Biochemist: The target is a sensor of blue light using FAD, from Chromatiaceae, possibly just one domain of it.

Its sequence: MFITRLIYCSELSGVDKDAITNILQVSRQKNAKAGITGMLLFNGVYFLQCLEGSRDAVNETYHRIVHDNRHSRPVLLTCEELSQRDFTDWDMAYVPWTAEIRSIVRCFSVDDEFDPYKLGAQSAIGLFRALRDRLPDNEFWSKPLQTA

The starting 81-residue minibinder: NKLKRVIIKLYSEFTAHLPKLPKSERKKAWEAYMDLLVDFIAKINKGDIDEFTPDDLKEFIEKISKRFGIPESDLYAAANQ

In silico complex, binder last:
Amino acid sequence: MFITRLIYCSELSGVDKDAITNILQVSRQKNAKAGITGMLLFNGVYFLQCLEGSRDAVNETYHRIVHDNRHSRPVLLTCEELSQRDFTDWDMAYVPWTAEIRSIVRCFSVDDEFDPYKLGAQSAIGLFRALRDRLPDNEFWSKPLQTA
Amino acid sequence: NKLKRVIIKLYSEFTAHLPKLPKSERKKAWEAYMDLLVDFIAKINKGDIDEFTPDDLKEFIEKISKRFGIPESDLYAAANQ
Repeated sequence: MFITRLIYCSELSGVDKDAITNILQVSRQKNAKAGITGMLLFNGVYFLQCLEGSRDAVNETYHRIVHDNRHSRPVLLTCEELSQRDFTDWDMAYVPWTAEIRSIVRCFSVDDEFDPYKLGAQSAIGLFRALRDRLPDNEFWSKPLQTA
Repeated sequence: NKLKRVIIKLYSEFTAHLPKLPKSERKKAWEAYMDLLVDFIAKINKGDIDEFTPDDLKEFIEKISKRFGIPESDLYAAANQ
């Protein structure tokens, strides 16, 4: 038994405007049902997302993302097997692009501006772990998993 | 890339505005911003996403200001950082 962790980045597409609001709402509901946890960072241009769950659930979710016209140029940064989850407190935490979050992201950037396409796999993992430690407890941005 | 920088700076200014709203309104406000952003990208997607006109930016800033009550001066200041 193991957990699959997949990290990818992409850009916001302008081809289907109705889809962005539905992506976040439907994705959160489907992820919770499929036992997917993780974090989604969006800064106005770039998506960076970590998915953790079963091999089948994570792969099915990633296939939906790749075929989704609302994502442009999706790139897989890493996919690996873990003995345990890194993200257990939320279904899918949406990371707000606040000044605090930007200062954390800067620690993992070599340039003045964040570009996830230049992010190495270990840096991406480190970034998500740092964000996990700073994420505010708020139902819009993060929803704790129900234990009962 | 000037367009991507402007979009990121304007998004940062918008997300600084969200906490000023009641918690129950923040998700709907965020969704409304995303609709404006996608419309802006679609309009300038006549060519490379890296290029836009001053009129395209003006229209986008006006829509953000009208929808959310954020002063245009603040949005222009953010875009010029």

How does it sit?

Structural biologist: Two helices make the contacts. On the first, the binder's Ile7, Ile8 and Tyr11 cover the target's stretch from Phe42 to Val45, with Tyr11 also against Trp97. On the second, the binder's Trp30, Met34, Leu37 and Val38 meet a greasy surface including the target's Leu12, Ile20 and Leu24. None of these binders has been made or assayed, so every structure and outcome is a prediction.

Biochemist: With that as the baseline, does asparagine in place of Ile8 make a weaker binder?

Structural biologist: Yes, it is predicted to be far weaker. Ile8 packs against the target's Asn43 and Val45, while asparagine only hydrogen-bonds to the Asn43 backbone, probably a poor exchange for nonpolar contact. The binder's Lys27 also ends up near a like charge, the target's Arg28.

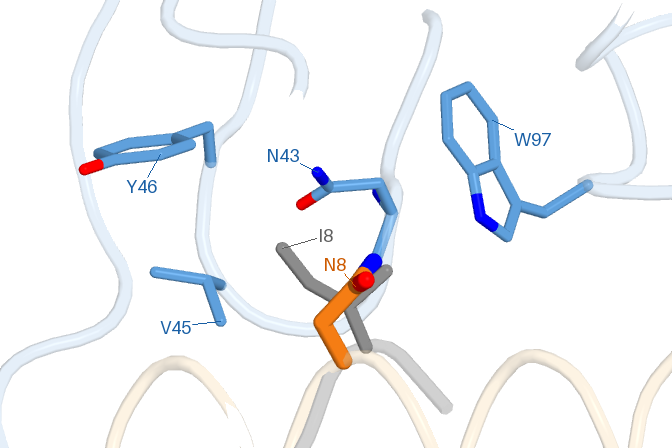
Asparagine in place of Ile8 near the target's Asn43 and Val45, with the old side chain gray, the new one orange and target residues blue. Dashes in these pictures mark polar contacts in a single prediction; the description keeps to bonds found in a majority of the models.

Biochemist: Does tyrosine in place of Lys4 bind more tightly than the baseline?

Structural biologist: No, much less tightly in the model. Tyrosine packs on the target's Val45 and Tyr46, but the salt bridge to Glu11 becomes a hydrogen bond. The pose shifts, and the binder's Arg5 loses its bridge to the target's Glu113. Those charge pairs may help hold the first helix in position.

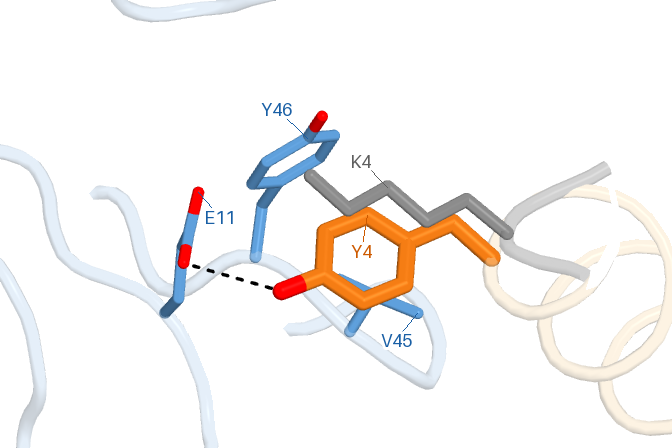
Tyrosine in place of Lys4, with the target's Glu11, Val45 and Tyr46.

Biochemist: Take tyrosine in place of Leu18, arginine in place of Leu37, leucine in place of Val38 and valine in place of Ile41. Is the binder less sticky?

Structural biologist: No, it is predicted to be about equally sticky. Tyr18 and Arg37 hydrogen-bond to the target's Trp141 and Gly44 backbone, respectively, but all three second-helix positions lose contact with the target's Leu12. Gains and losses may cancel.

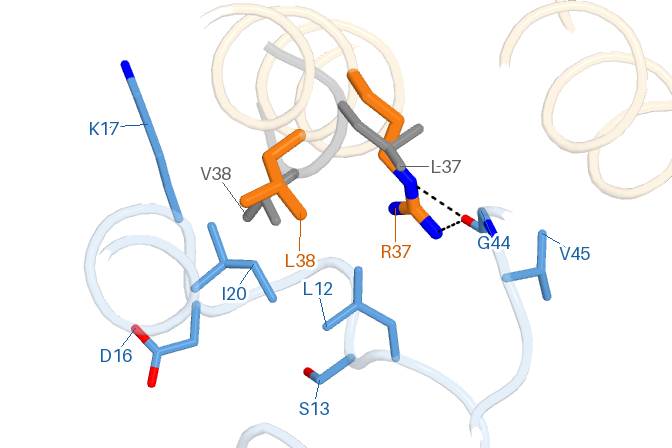
Leucine in place of Val38 and arginine in place of Leu37, with the target's Leu12, Lys17 and Gly44.

Biochemist: How does leucine in place of Ile8 alter recognition?

Structural biologist: Predicted recognition worsens sharply. Leucine still touches the target's Asn43 and Val45, yet the binder's Arg5, Leu18 and Leu37 each lose a packing contact. The local contacts don't explain it; perhaps the different branching changes how the helix sits.

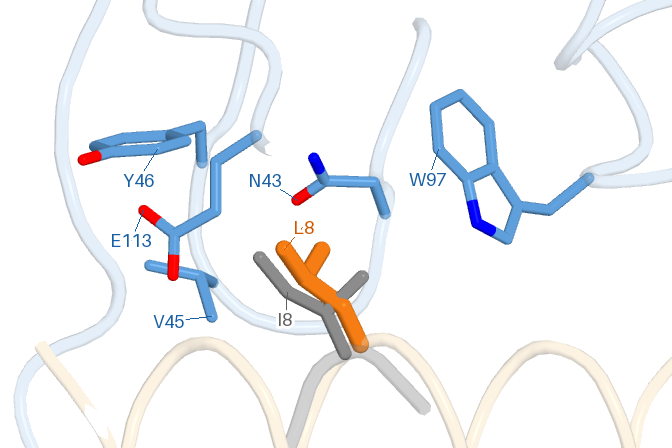
Leucine in place of Ile8, with the target's Asn43, Val45 and Trp97.

Biochemist: Should I worry about threonine in place of Ile8?

Structural biologist: Yes, binding is predicted to worsen, though less than with asparagine or leucine. Threonine only grazes the target's Asn43, Val45 and Trp97. It branches at the beta carbon, as isoleucine does, but is smaller and more polar, so I infer that both shape and nonpolar bulk matter.

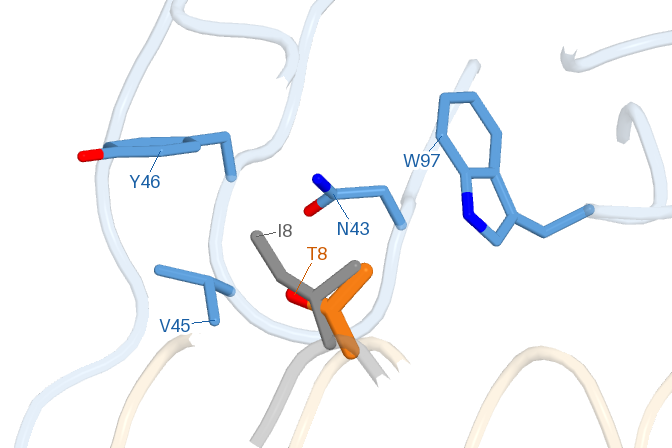
Threonine in place of Ile8, with the target's Asn43, Val45 and Trp97.

Biochemist: Does phenylalanine in place of Trp30 weaken binding?

Structural biologist: No, it is computed to be roughly equivalent. The smaller ring keeps the target's Leu24 and trades Phe140 for Trp141. Either aromatic seems able to cover this patch.

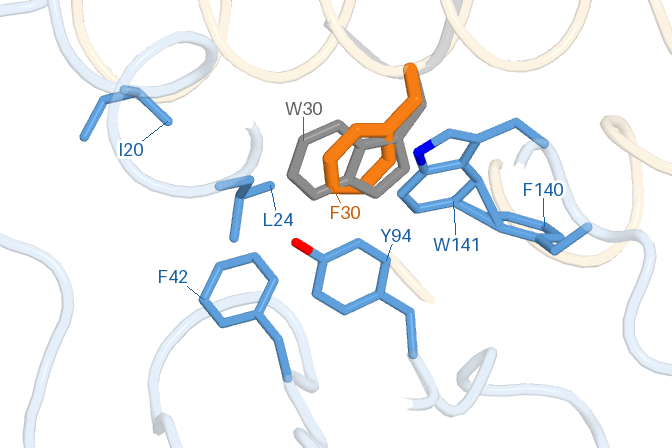
Phenylalanine in place of Trp30, with the target's Leu24, Phe140 and Trp141.

Biochemist: Combine that substitution with histidine in place of Arg5, methionine in place of Thr15 and tyrosine in place of Leu37. Any tighter?

Structural biologist: No, about as tight in the prediction. His5 hydrogen-bonds to the target's Glu113, replacing the salt bridge. Met15 gives up a hydrogen bond to the target's Trp97 backbone but packs on Pro96, Trp97 and Phe140. Tyr37 lies against the target's Leu12 and Ile20. Added packing may offset the weaker polar contacts.

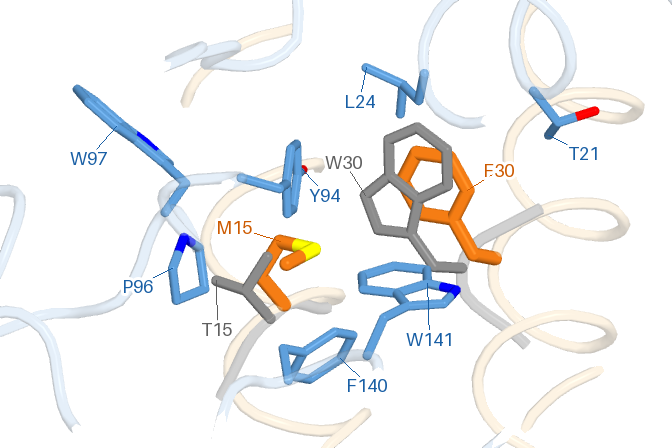
Phenylalanine in place of Trp30 and methionine in place of Thr15, with the target's Leu24, Pro96, Trp97 and Phe140.

Biochemist: With aspartate in place of Ala16, does the binder become less sticky?

Structural biologist: No, it is predicted to become stickier. Alanine has no lasting contact, whereas aspartate, on the first helix, forms a salt bridge with the target's Arg102. Pairing with that positive charge probably explains the gain. This becomes the baseline.

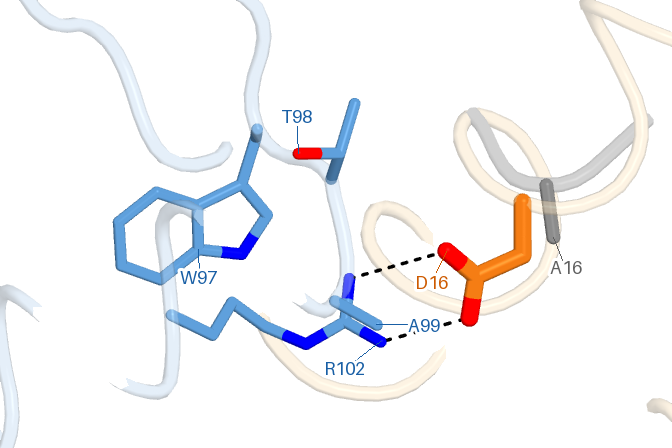
Aspartate in place of Ala16, with the target's Ala99 and Arg102.

Biochemist: How is recognition altered by glutamate in place of Lys4, serine in place of Arg5, glutamine in place of Leu18 and isoleucine in place of Leu37?

Structural biologist: It worsens greatly in the model, and the binder takes a different pose. The bridges to the target's Glu11 and Glu113 vanish, with Glu4 pairing with the target's Arg28 instead. Losing two positive charges that faced glutamates is a plausible cause, but no substitution is isolated.

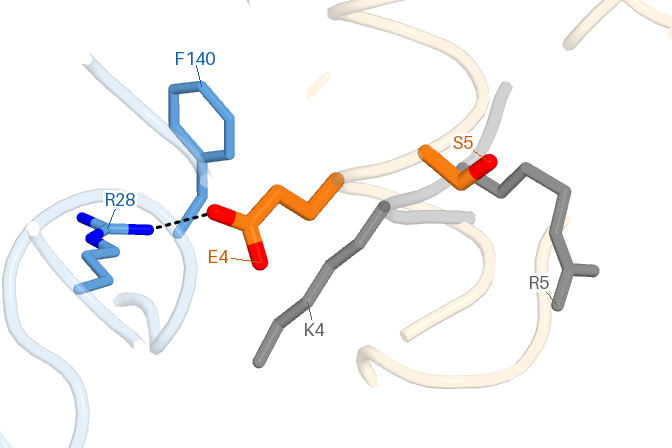
Glutamate in place of Lys4 and serine in place of Arg5, with the target's Arg28 and Phe140 and the old binder overlaid on the new pose.

Biochemist: Might valine in place of Pro19, glutamate in place of Lys23, leucine in place of Val38 and lysine in place of Asn45 wreck binding?

Structural biologist: No, together they are predicted to enhance it. Val19 packs on the target's Thr98 and Phe140, where proline had no steady contact. Leu38 reaches the target's Leu12 as well as Lys17 and Ile20. Glu23 only brushes the target, and Lys45 makes no steady contact. Extra nonpolar packing may be responsible, though the credit can't be divided. All four enter the baseline.

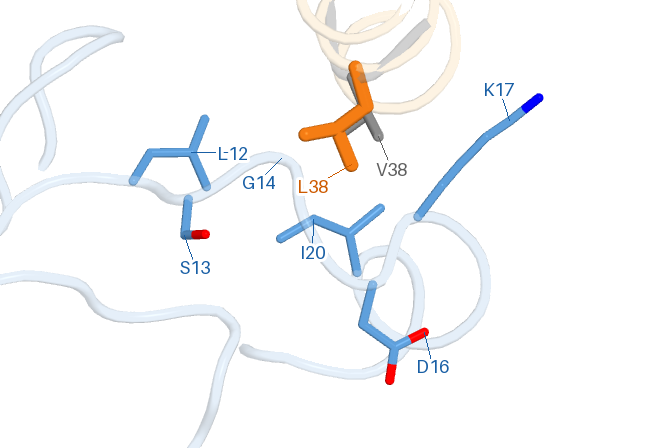
Leucine in place of Val38, with the target's Leu12, Lys17 and Ile20.

Biochemist: Does glutamate in place of Lys27 make a weaker binder?

Structural biologist: No, the predicted strength is much the same. This second-helix position swaps packing on the target's Gln25 and Trp141 for a salt bridge with Arg28, apparently an even trade. Lysine stays.

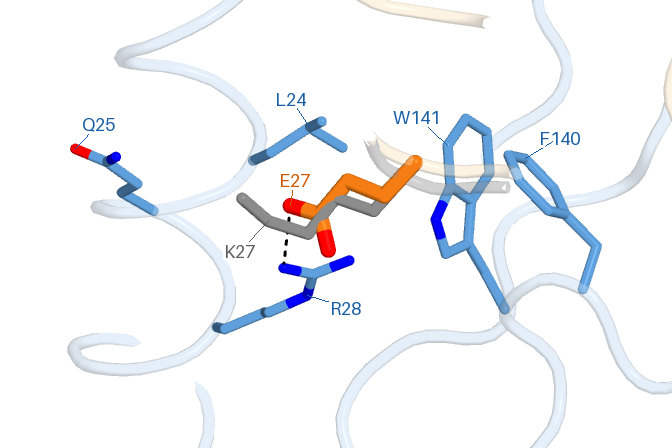
Glutamate in place of Lys27, with the target's Gln25, Arg28 and Trp141.

Biochemist: On this baseline, does phenylalanine in place of Trp30 bind more tightly?

Structural biologist: No, about as tightly, by prediction. It keeps the target's Leu24 and Trp141 and exchanges Phe42 for Thr21. Again either ring seems to serve, and tryptophan remains.

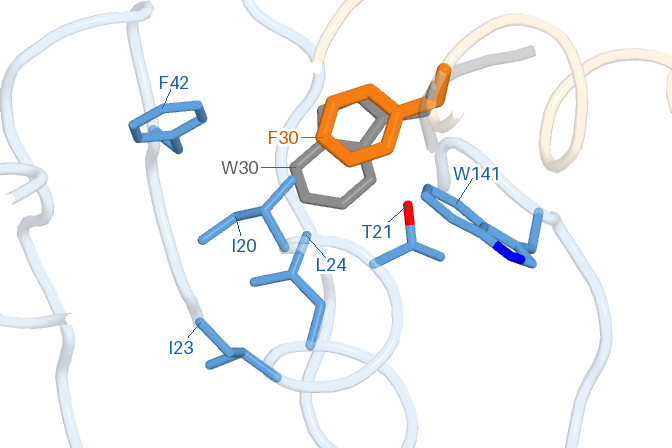
Phenylalanine in place of Trp30, with the target's Thr21, Leu24, Phe42 and Trp141.

Biochemist: Is it less sticky with histidine in place of Ile8, alanine in place of Tyr11, asparagine in place of Leu37 and threonine in place of Lys45?

Structural biologist: Yes, far less sticky in the prediction, which finds no reliable pose, so the new contacts are unknown. Ile8, Tyr11 and Leu37 all pack against the target in the baseline, and removing them together probably strips too much from the interface.

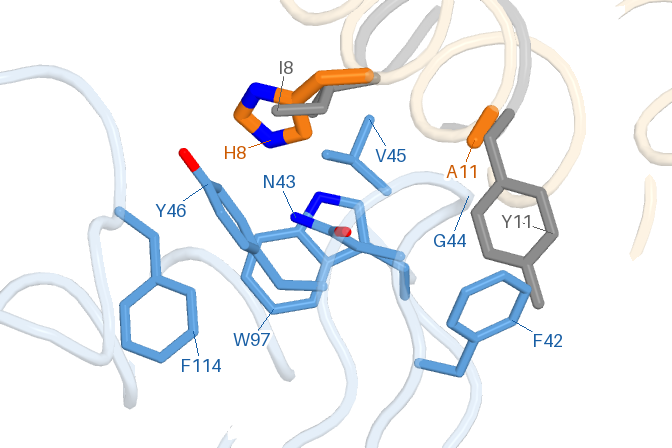
Histidine in place of Ile8 and alanine in place of Tyr11, with the target's Phe42, Asn43, Val45 and Trp97.

Biochemist: What happens to recognition with lysine in place of Tyr11, valine in place of Glu31, glycine in place of Leu37 and isoleucine in place of Leu38?

Structural biologist: Modelled recognition is much worse. Position 11 loses the target's Phe42, position 37 loses Leu12 and position 38 loses Lys17, while the binder's Val31 hardly reaches the target. Thinner packing is a likely cause, and glycine may also loosen the second helix.

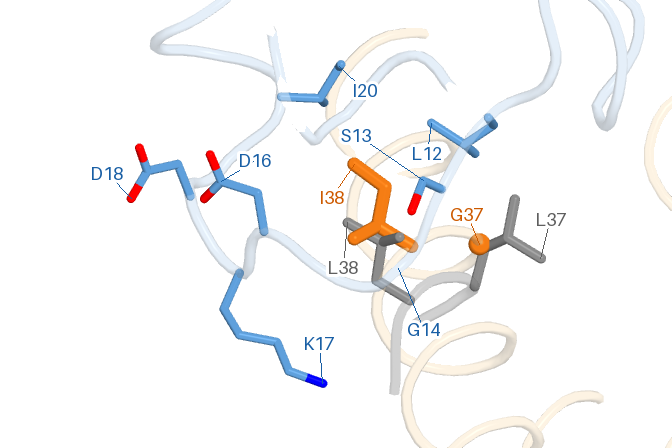
Isoleucine in place of Leu38 and glycine in place of Leu37, with the target's Leu12, Lys17 and Ile20.

Biochemist: Should I worry about proline in place of Ile8, phenylalanine in place of Tyr11, alanine in place of Asp16 and glutamate in place of Lys27?

Structural biologist: Yes, binding is expected to worsen. Pro8 and Phe11 keep their predecessors' packing partners, but Ala16 loses the bridge to the target's Arg102 and a hydrogen bond to the Ala99 backbone. That fits the earlier gain from aspartate, although proline could also strain the helix.

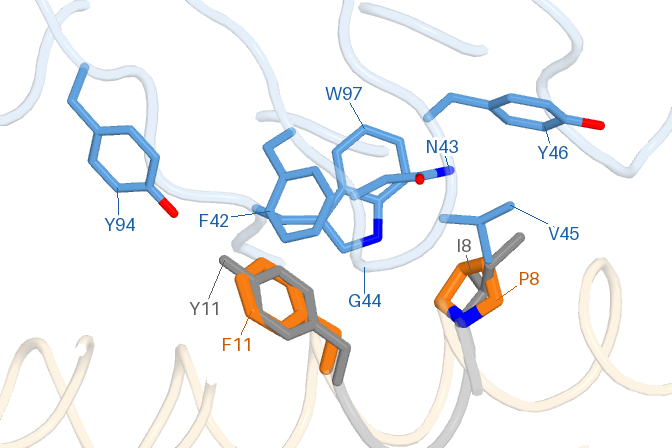
Phenylalanine in place of Tyr11 and proline in place of Ile8, with the target's Phe42, Asn43, Val45 and Trp97.

Biochemist: Is binding weaker with tyrosine in place of Ile7, tryptophan in place of Tyr11, methionine in place of Leu38 and glutamine in place of Asp39?

Structural biologist: Yes, it is predicted to be much weaker. Trp11 adds a hydrogen bond to the target's Phe42 backbone, but Tyr7 loses the target's Gly44, Met38 leaves Leu12 and Ile20, and Gln39 gives up the bridge to Lys17. The bigger rings may crowd the site, though any of these could contribute.

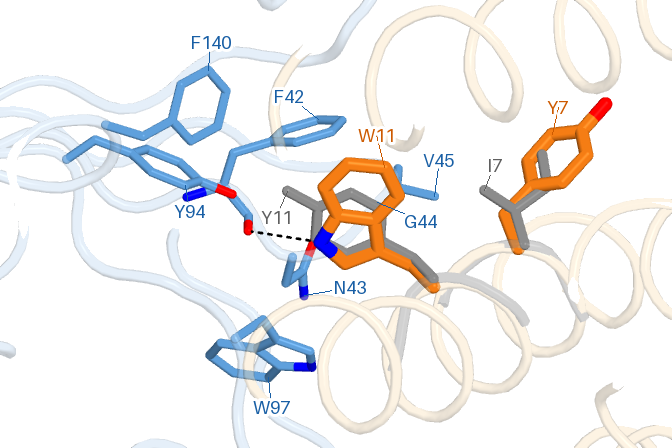
Tryptophan in place of Tyr11 and tyrosine in place of Ile7, with the target's Phe42, Gly44, Val45 and Trp97.

Biochemist: Does serine in place of Glu31 bind more tightly?

Structural biologist: No, about equally in the model. Both touch the target's Thr21 from the second helix, so the charge seems dispensable. Glutamate stays.

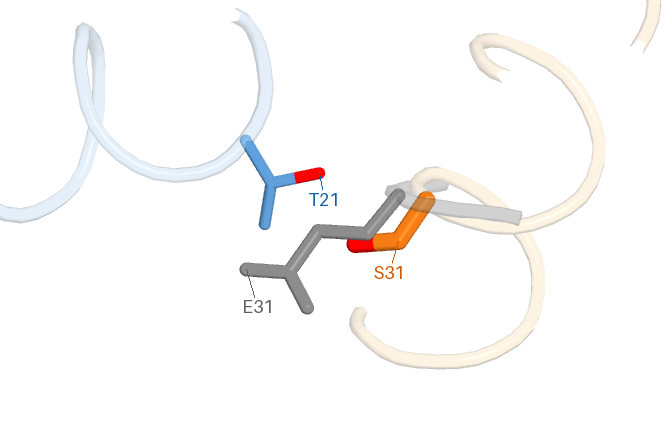
Serine in place of Glu31, with the target's Thr21.

Biochemist: Does leucine in place of Ile41 make it less sticky?

Structural biologist: No, predicted stickiness is essentially unchanged. Both merely skim the target's Leu12, so there is probably little at stake here. Isoleucine stays.

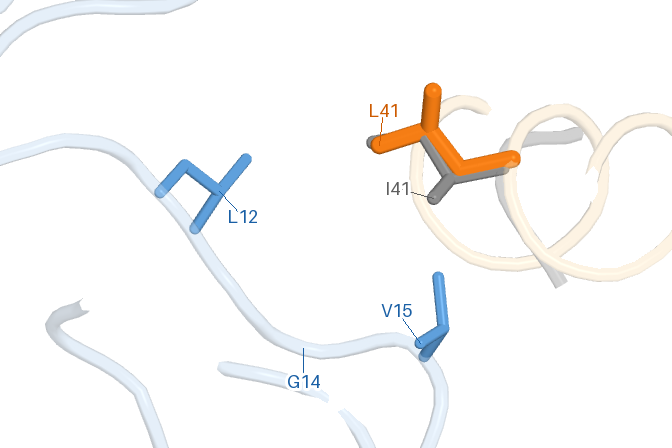
Leucine in place of Ile41, with the target's Leu12 and Gly14.

Biochemist: Which design comes out best?

Structural biologist: The one from round ten, carrying Asp16, Val19, Glu23, Leu38 and Lys45. It is predicted to bind better than the starting design, with a confidently modelled interface.

Its sequence: NKLKRVIIKLYSEFTDHLVKLPESERKKAWEAYMDLLLDFIAKIKKGDIDEFTPDDLKEFIEKISKRFGIPESDLYAAANQ

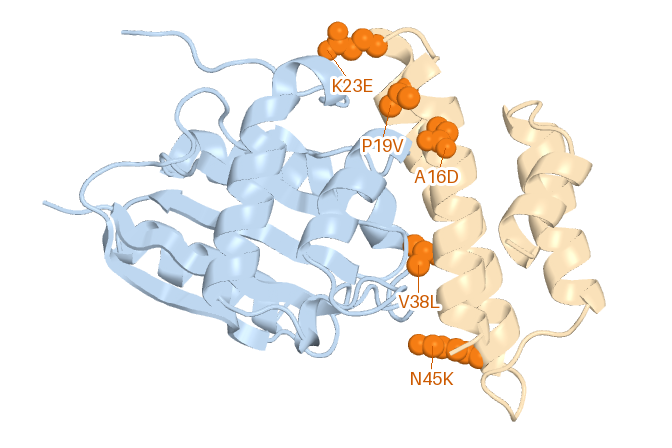
The whole final complex, with the target pale blue, the binder pale orange and side chains that differ from the start as orange spheres.

Biochemist: So what does this target want from a binder?

Structural biologist: On the first helix, the predictions favor isoleucine at 8 against the target's Asn43 and Val45, lysine at 4 facing Glu11, and aspartate at 16 facing Arg102. They also support an aromatic at 11 between the target's Phe42 and Trp97, though that position only changes in combination.

On the second helix, tryptophan or phenylalanine at 30 covers the target's Leu24. The best design also sets nonpolar side chains at 34, 37 and 38 around the target's Leu12 and Ile20, Asp39 beside Lys17, and the first helix's Val19 against Phe140, though their separate contributions are unresolved. The binder's positions 27, 31 and 41 tolerate the single substitutions tried.

The predictions argue against replacing Ile8, even with leucine, removing the positive charge at 4, or stripping several packing side chains at once. A new hydrogen bond or salt bridge is no sure gain when it costs existing packing.